# A helical minibinder against ubiquitin-related modifier 1

The surface that the binder covered on ubiquitin-related modifier 1 was an exposed face of its beta sheet. Aliphatic side chains formed the middle, bordered by acidic residues, a short helix and the C-terminal tail.

Target sequence: MAIKVELLGGLDLLFNKQKALSLSLSNLGSTKLGSLIDYMAQIIEKPSQKDLFILNGTVRPGIIVLVNDQDWELLEKEEYNLEEGDEVVFVSTLHGG

Starting binder, 72 residues: MTIPELRREIAAGLDWLAREIDPRNLDMLRERQSIKNHFDGAAGLPADEAHIVLRGLHGRVQDLERRVRAAQ

Modelled complex:
Amino acid sequence: MAIKVELLGGLDLLFNKQKALSLSLSNLGSTKLGSLIDYMAQIIEKPSQKDLFILNGTVRPGIIVLVNDQDWELLEKEEYNLEEGDEVVFVSTLHGG
Amino acid sequence: MTIPELRREIAAGLDWLAREIDPRNLDMLRERQSIKNHFDGAAGLPADEAHIVLRGLHGRVQDLERRVRAAQ
Repeated sequence: MAIKVELLGGLDLLFNKQKALSLSLSNLGSTKLGSLIDYMAQIIEKPSQKDLFILNGTVRPGIIVLVNDQDWELLEKEEYNLEEGDEVVFVSTLHGG
Repeated sequence: MTIPELRREIAAGLDWLAREIDPRNLDMLRERQSIKNHFDGAAGLPADEAHIVLRGLHGRVQDLERRVRAAQ
């Protein structure tokens, strides 16, 4: 199962300047969006920068999470079950709030 | 919708929510504040990224407005 991930607002810098990732959840054993987020935090290029993405067990405040153009707050957040072809967008709004 | 139209509708929705949310409903007040914070934070984004964010925030405002009306 392949999930498309887009990294906006400068977040690509945490992931080796990749603005898009294609990730398989079969290696994680879970379809939960929270599992995808945890995996992404583990592959951050510089481990010292993990708190720019995850803080206090969830995405850092100021990062907006969209699934197929819909804010994850409307979709059960970390408990959302990803489906094949889903597009997940992370946008940092840190430079103005 | 265009970026200016999205900004106007989100701002108007946030103002309506500030007036209409029961001040004892802390969950809804917190939710409005989260939307407001992200809306303000989107000001520095490039136009294509801002458009994506504002469409999402517009949906959140509309959803919260519906829930506030249902609670009245």

All structures and binding outcomes here were computed, and none was measured. A script chose the changes, making each candidate from the best design so far, called the working design.

## The acidic border

The first candidate carried R60->V in binder helix 3, where the arginine lay against target D71 and E73 and formed a salt bridge with D71. Predicted affinity was about conserved, and the change was not kept. The variant could not be placed reliably on the target, so its contacts offered no explanation.

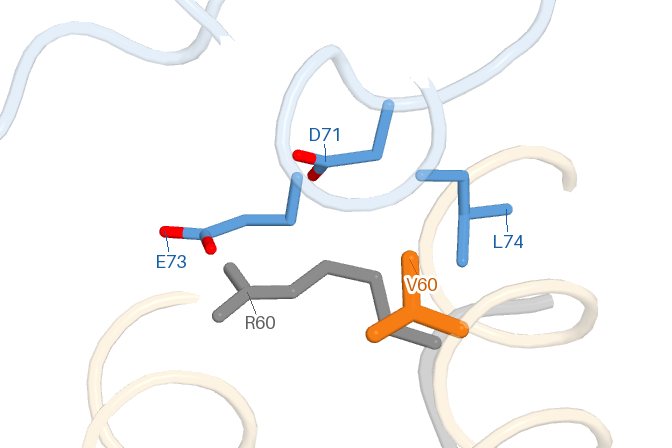
R60->V beside target D71, E73 and L74, with the old side chain gray, the new one orange and target residues blue. Each close-up shows one of several predicted models, with close polar atoms joined by dashes; only those that persist from model to model count as bonds in the text.

R55->L, on the same helix, replaced an arginine paired with target D69. It produced a loss in predicted binding and was dropped. The binding geometry was uncertain, leaving open whether the missing charge or the leucine itself was responsible.

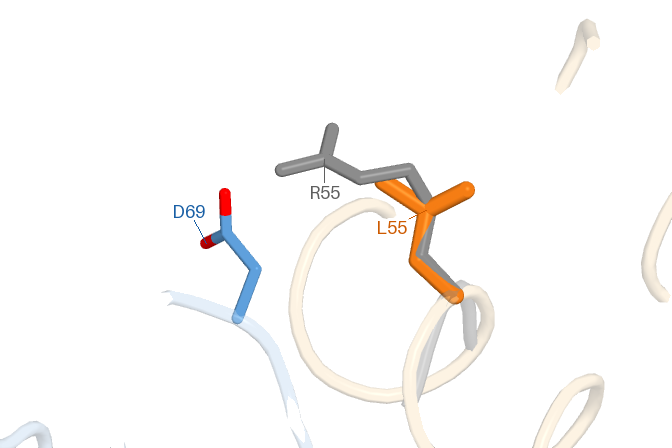
R55->L near target D69, with the variant laid onto the earlier design's pose.

## The sheet face and its rim

H38->L/A42->L/E49->I/G56->L made several positions more hydrophobic. Binder H38 had rested on target I64, and binder E49 on target L8, with a hydrogen bond to the G9 backbone. Binder A42 had grazed target T93, and binder G56 target L66, D69 and D71. The predicted advantage went to the working design. No dependable pose emerged; crowding where small residues had been was one possible cause.

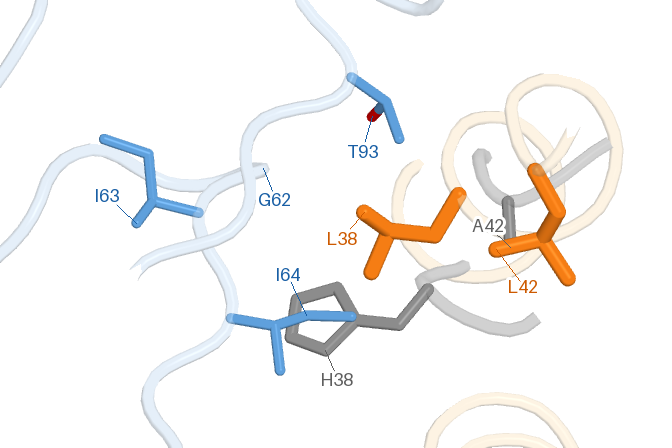
H38->L and A42->L with target G62, I63, I64 and T93.

H38->W/G41->N/V53->F enlarged the histidine over target I64, a glycine just reaching target T93, and a valine seated on target I64 and V91. The complex was predicted to be weaker, and its arrangement was unresolved. The added bulk may not have fitted against the sheet, though no single change could be blamed.

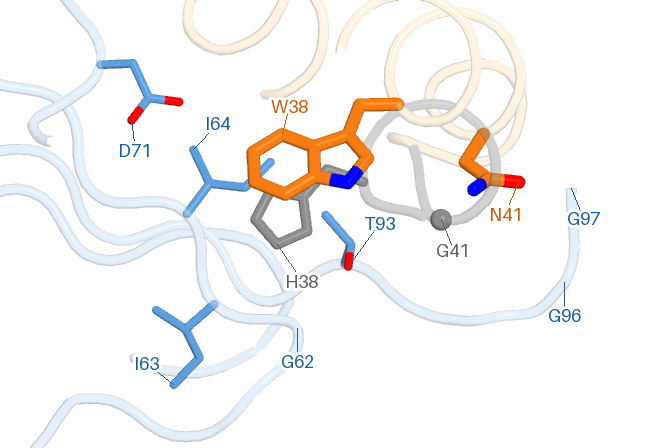
H38->W and G41->N among target residues including I64, T93 and G97.

L45->Y altered a binder loop residue that leaned on target V91. By the model's reckoning, this variant was a weaker binder than the working design. It found no convincing placement, perhaps because a large ring with a polar tip suited this aliphatic spot less well than leucine.

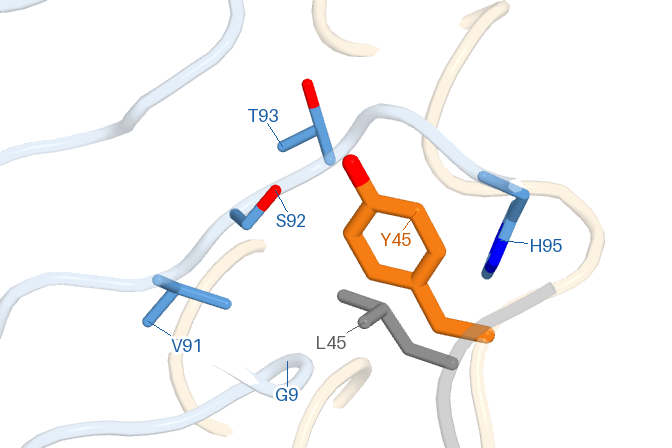
L45->Y with target G9, V91, S92, T93 and H95.

R55->V returned to the arginine bridged to target D69. The variant was probably about as good a binder as the working design, which stayed unchanged. Valine only brushed D69, suggesting that this salt bridge was dispensable and that lost charge alone did not explain the leucine result.

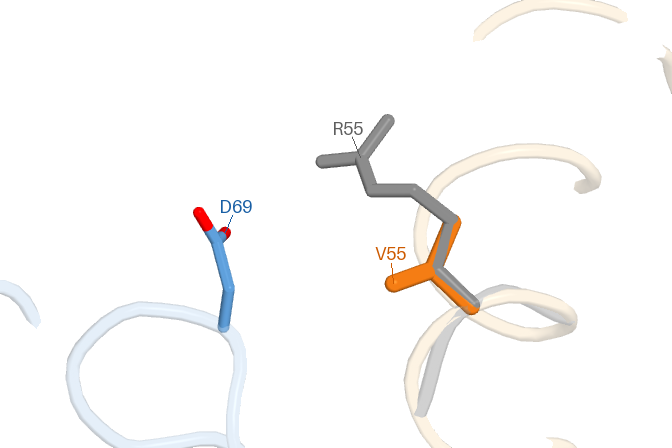
R55->V beside target D69.

I52->R changed a helix 3 residue in marginal contact with target L8 and L66. Predicted affinity was greatly improved, and this became the working design. The arginine formed salt bridges with target E6, D69 and E87. Elsewhere, binder H38 gained a hydrogen bond to the backbone of target P61, and binder G41 a backbone-to-backbone hydrogen bond with target L94. A long, positive side chain could reach carboxylates that isoleucine had left unused, and this probably settled the whole interface.

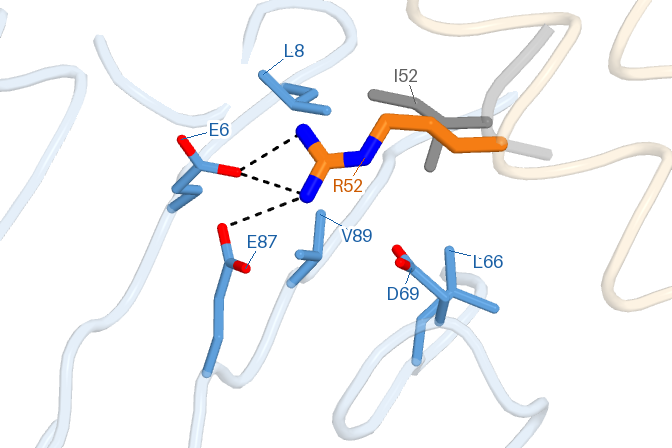
I52->R with target E6, L8, L66, D69, E87 and V89.

E49->N/R52->A/R55->L/D63->E ran along helix 3. Binder E49 had met target L8 and G9, the arginines had engaged the acidic cluster around target D69, and binder D63 had lain against target L74. Together the changes produced a large loss in predicted binding, with no trustworthy pose. Removing R52 was a likely contributor, but was not isolated here.

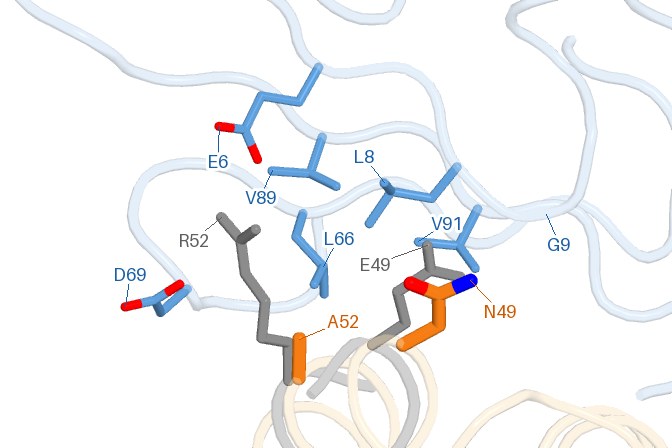
R52->A and E49->N with target residues including E6, L8, G9 and D69.

In L45->F/E49->R/L57->K, the old residues had contacted, respectively, target V91, target L8 and G9, and, faintly, target D71. The predicted advantage lay heavily with the working design. The variant's position was ill defined, but adding positive charge was evidently no general recipe for this acidic site.

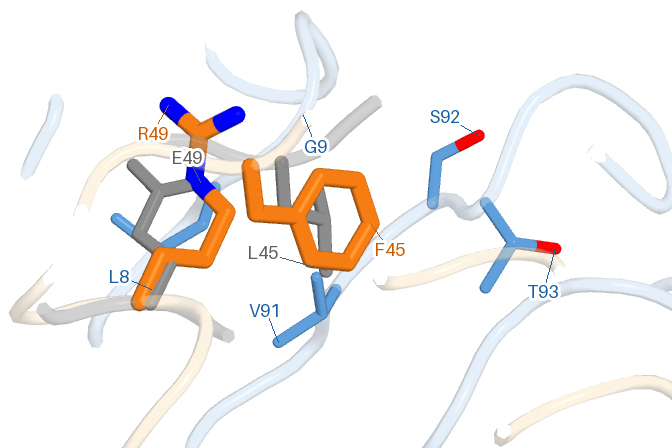
E49->R and L45->F with target L8, G9, V91, S92 and T93.

R52->N changed only the arginine bridged to target E6, D69 and E87. The modelled complex was much weaker and had no settled geometry. Asparagine is polar but short and neutral, so the position probably needed reach, positive charge or both.

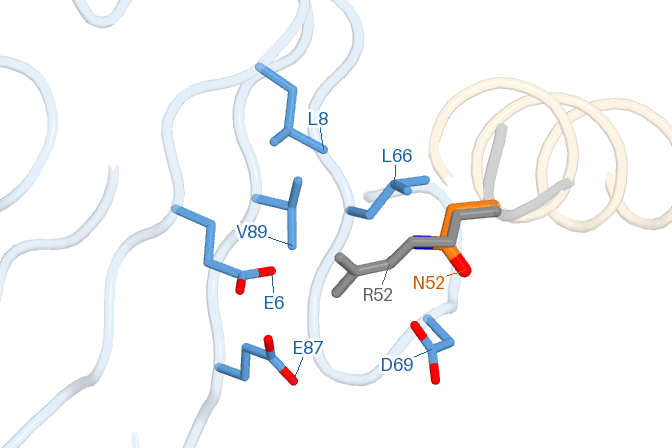
R52->N near target residues including E6, D69 and E87, with the variant laid onto the earlier design's pose.

## The target's tail and the ends of the interface

S34->T/N37->G/G44->N/E49->R mostly concerned helix 2. Binder N37 had lain against the target's terminal G97 and hydrogen-bonded to its backbone, while binder S34 and G44 had skimmed target G97 and L94, respectively. Binder E49 had met target L8 and G9. The model rated the variant a far weaker binder and could not dock it with confidence. A lost hold on the tail, or arginine at position 49, might have been responsible.

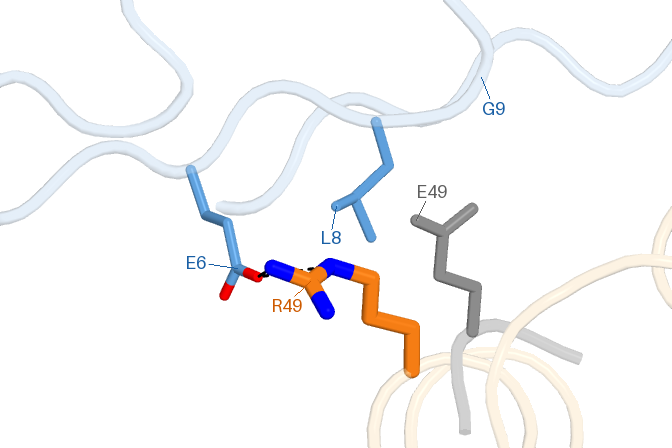
E49->R with target E6, L8 and G9.

L45->M/E49->Y/L57->F/D63->H replaced the binder's contacts with target V91, with L8 and G9, with D71 (a slight one) and with L74. This variant was probably much the weaker binder. The tyrosine covered target L8 and V91 and kept the G9 hydrogen bond, and the histidine still met target L74, but the methionine found no lasting partner. The phenylalanine reached target I64, while binder H38 and V53 lost it and the bond from binder G41 to target L94 disappeared. The new rings may have displaced better-fitting contacts.

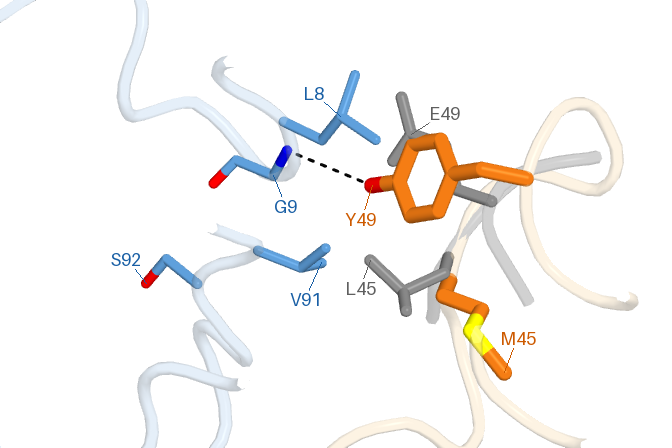
E49->Y and L45->M with target L8, G9, V91 and S92.

D63->S shortened the residue lying against target L74. Computed affinity was essentially conserved, and the change was not adopted. Serine scarcely reached L74, and binder E31 came near the like-charged target E73. This peripheral contact apparently contributed little.

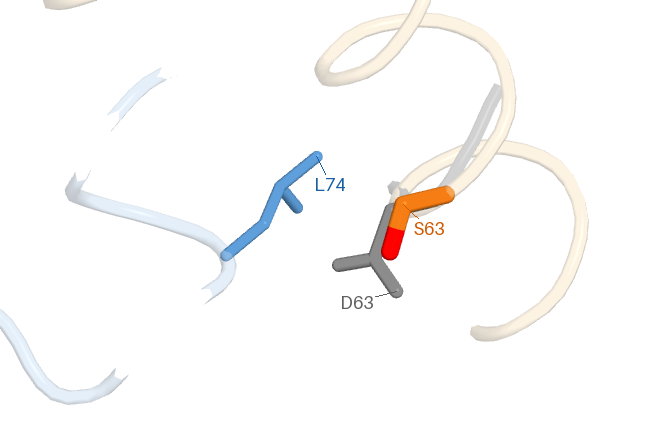
D63->S beside target L74.

H38->L, now made alone, removed the histidine that sat on target I64 and bonded to the P61 backbone. It produced a large loss in predicted binding. Leucine contacted target G62 and I64, but its side chain could not hydrogen-bond. Binder N37 also lost its packing with target G97, and binder G41 its bond to target L94. Histidine's combination of packing and polarity probably helped align helix 2 with the tail.

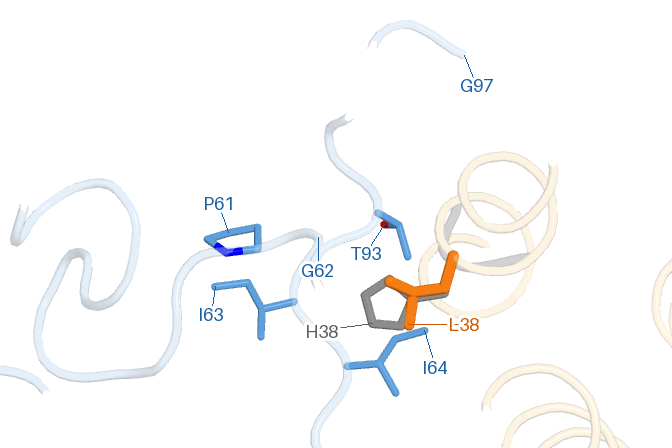
H38->L with target P61, G62, I63, I64, T93 and G97.

## Helix 3, from the target's short helix to the sheet

G59->A added a methyl group where the binder only just reached target L74. The predicted advantage went to the variant, which became the working design. Alanine's own contact remained marginal, but binder R60 now met target L74, and binder D40 met target H95. The benefit was plausibly indirect, since alanine stabilizes a helix better than glycine does.

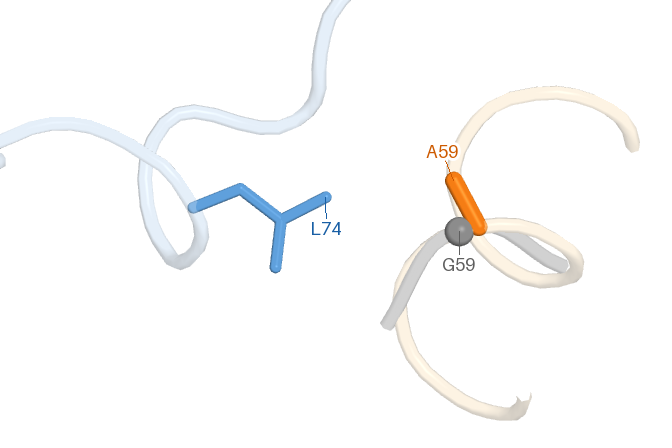
G59->A beside target L74.

R52->W put an aromatic ring in place of the arginine paired with target E6, D69 and E87. The complex was predicted to be far weaker, with no reliable orientation. Taken with isoleucine and asparagine, this suggested that neither bulk nor polarity could stand in for a long, positive side chain.

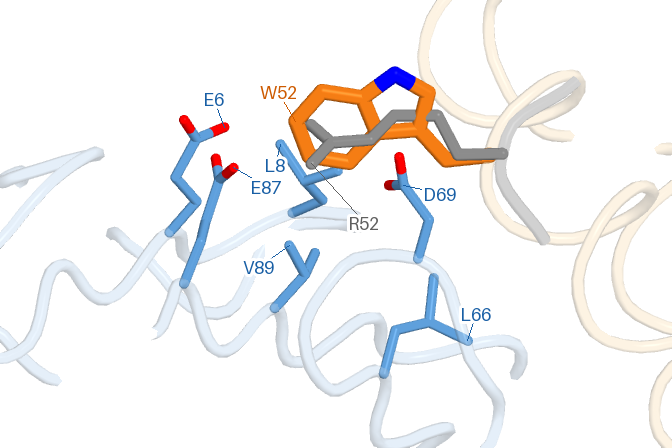
R52->W with target residues including E6, D69 and E87.

R60->N replaced an arginine that now spanned target D71, E73 and L74 and formed a salt bridge with D71. By the model's reckoning, the variant bound much more weakly. Asparagine still touched target D71 and L74 but lost E73 and the bridge. Contacts from binder H38, D40 and G41 to target P61, H95 and L94, respectively, also vanished. Since valine had been tolerated in the starting design, R60 may have mattered only once the rest of the interface was well seated.

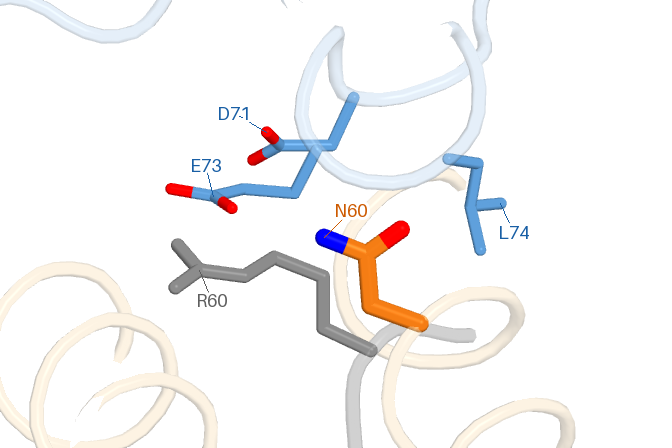
R60->N with target D71, E73 and L74.

## The binder's scaffold and the hydrophobic patch

T2->S/L26->E/Q62->L involved only binder residues without persistent target contacts. The variant was probably the stronger binder, and it became the working design. The new residues made no steady contacts either, and binder D40 lost target H95, so the contacts did not explain the gain.

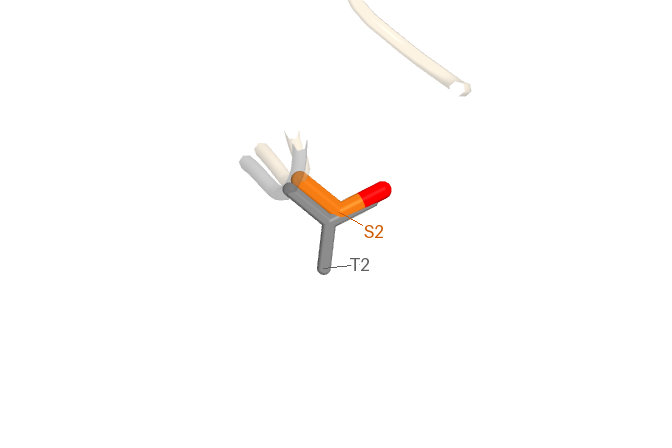
T2->S, with no target residue close enough to be drawn.

L17->I/A18->E/E49->L/A50->R changed three residues with no steady partner, along with the glutamate that lay on target L8 and bonded to the G9 backbone. Predicted affinity was improved, and the changes were kept. Binder L49 gave up the hydrogen bond and covered target L8 and V91, while binder V53 lost V91; the other new residues stayed out of lasting contact. Leucine plausibly suited this nonpolar patch better than glutamate, but its share of the gain was not isolated.

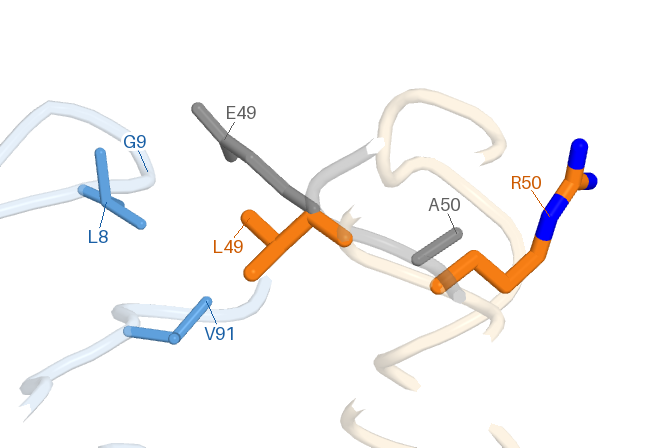
E49->L and A50->R with target L8, G9 and V91.

## What this surface wants

That candidate was the best overall, predicted to bind far better than the start. It carried T2->S/L17->I/A18->E/L26->E/E49->L/A50->R/I52->R/G59->A/Q62->L.

Final sequence: MSIPELRREIAAGLDWIEREIDPRNEDMLRERQSIKNHFDGAAGLPADLRHRVLRGLHARVLDLERRVRAAQ

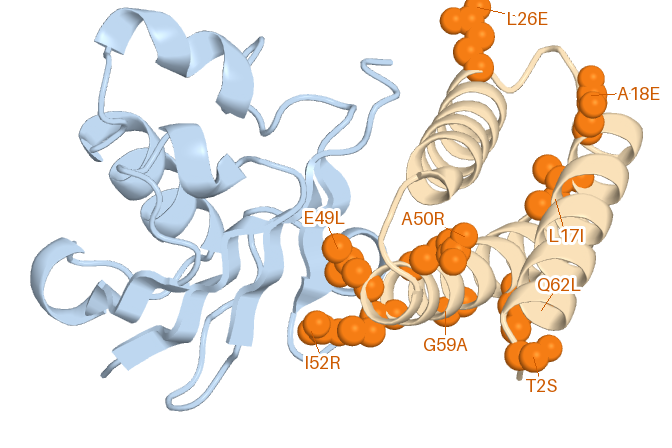
The final complex, with the target pale blue, the binder pale orange and side chains that differ from the start as orange spheres.

Above all, the predictions favored arginine at binder position 52, which in the confidently modelled final complex paired with target E6 and D69. With that in place, they favored a second arginine at 60, against target D71, E73 and L74, and histidine at 38, resting on target I64 and bonded to the P61 backbone. Over the sheet they favored medium-sized aliphatic side chains: binder L45, L49 and V53 together covered target L8, I64 and V91. Binder N37 held the target's tail, and alanine was preferred to glycine at 59.

Binder positions 55 and 63 were more forgiving, accepting valine and serine, respectively, although leucine at 55 fared worse. The predictions argued against neutral residues at 52, asparagine at 60, leucine at 38 and tyrosine at 45. Other aromatic additions over the sheet also fared poorly, though they were tried only in combination.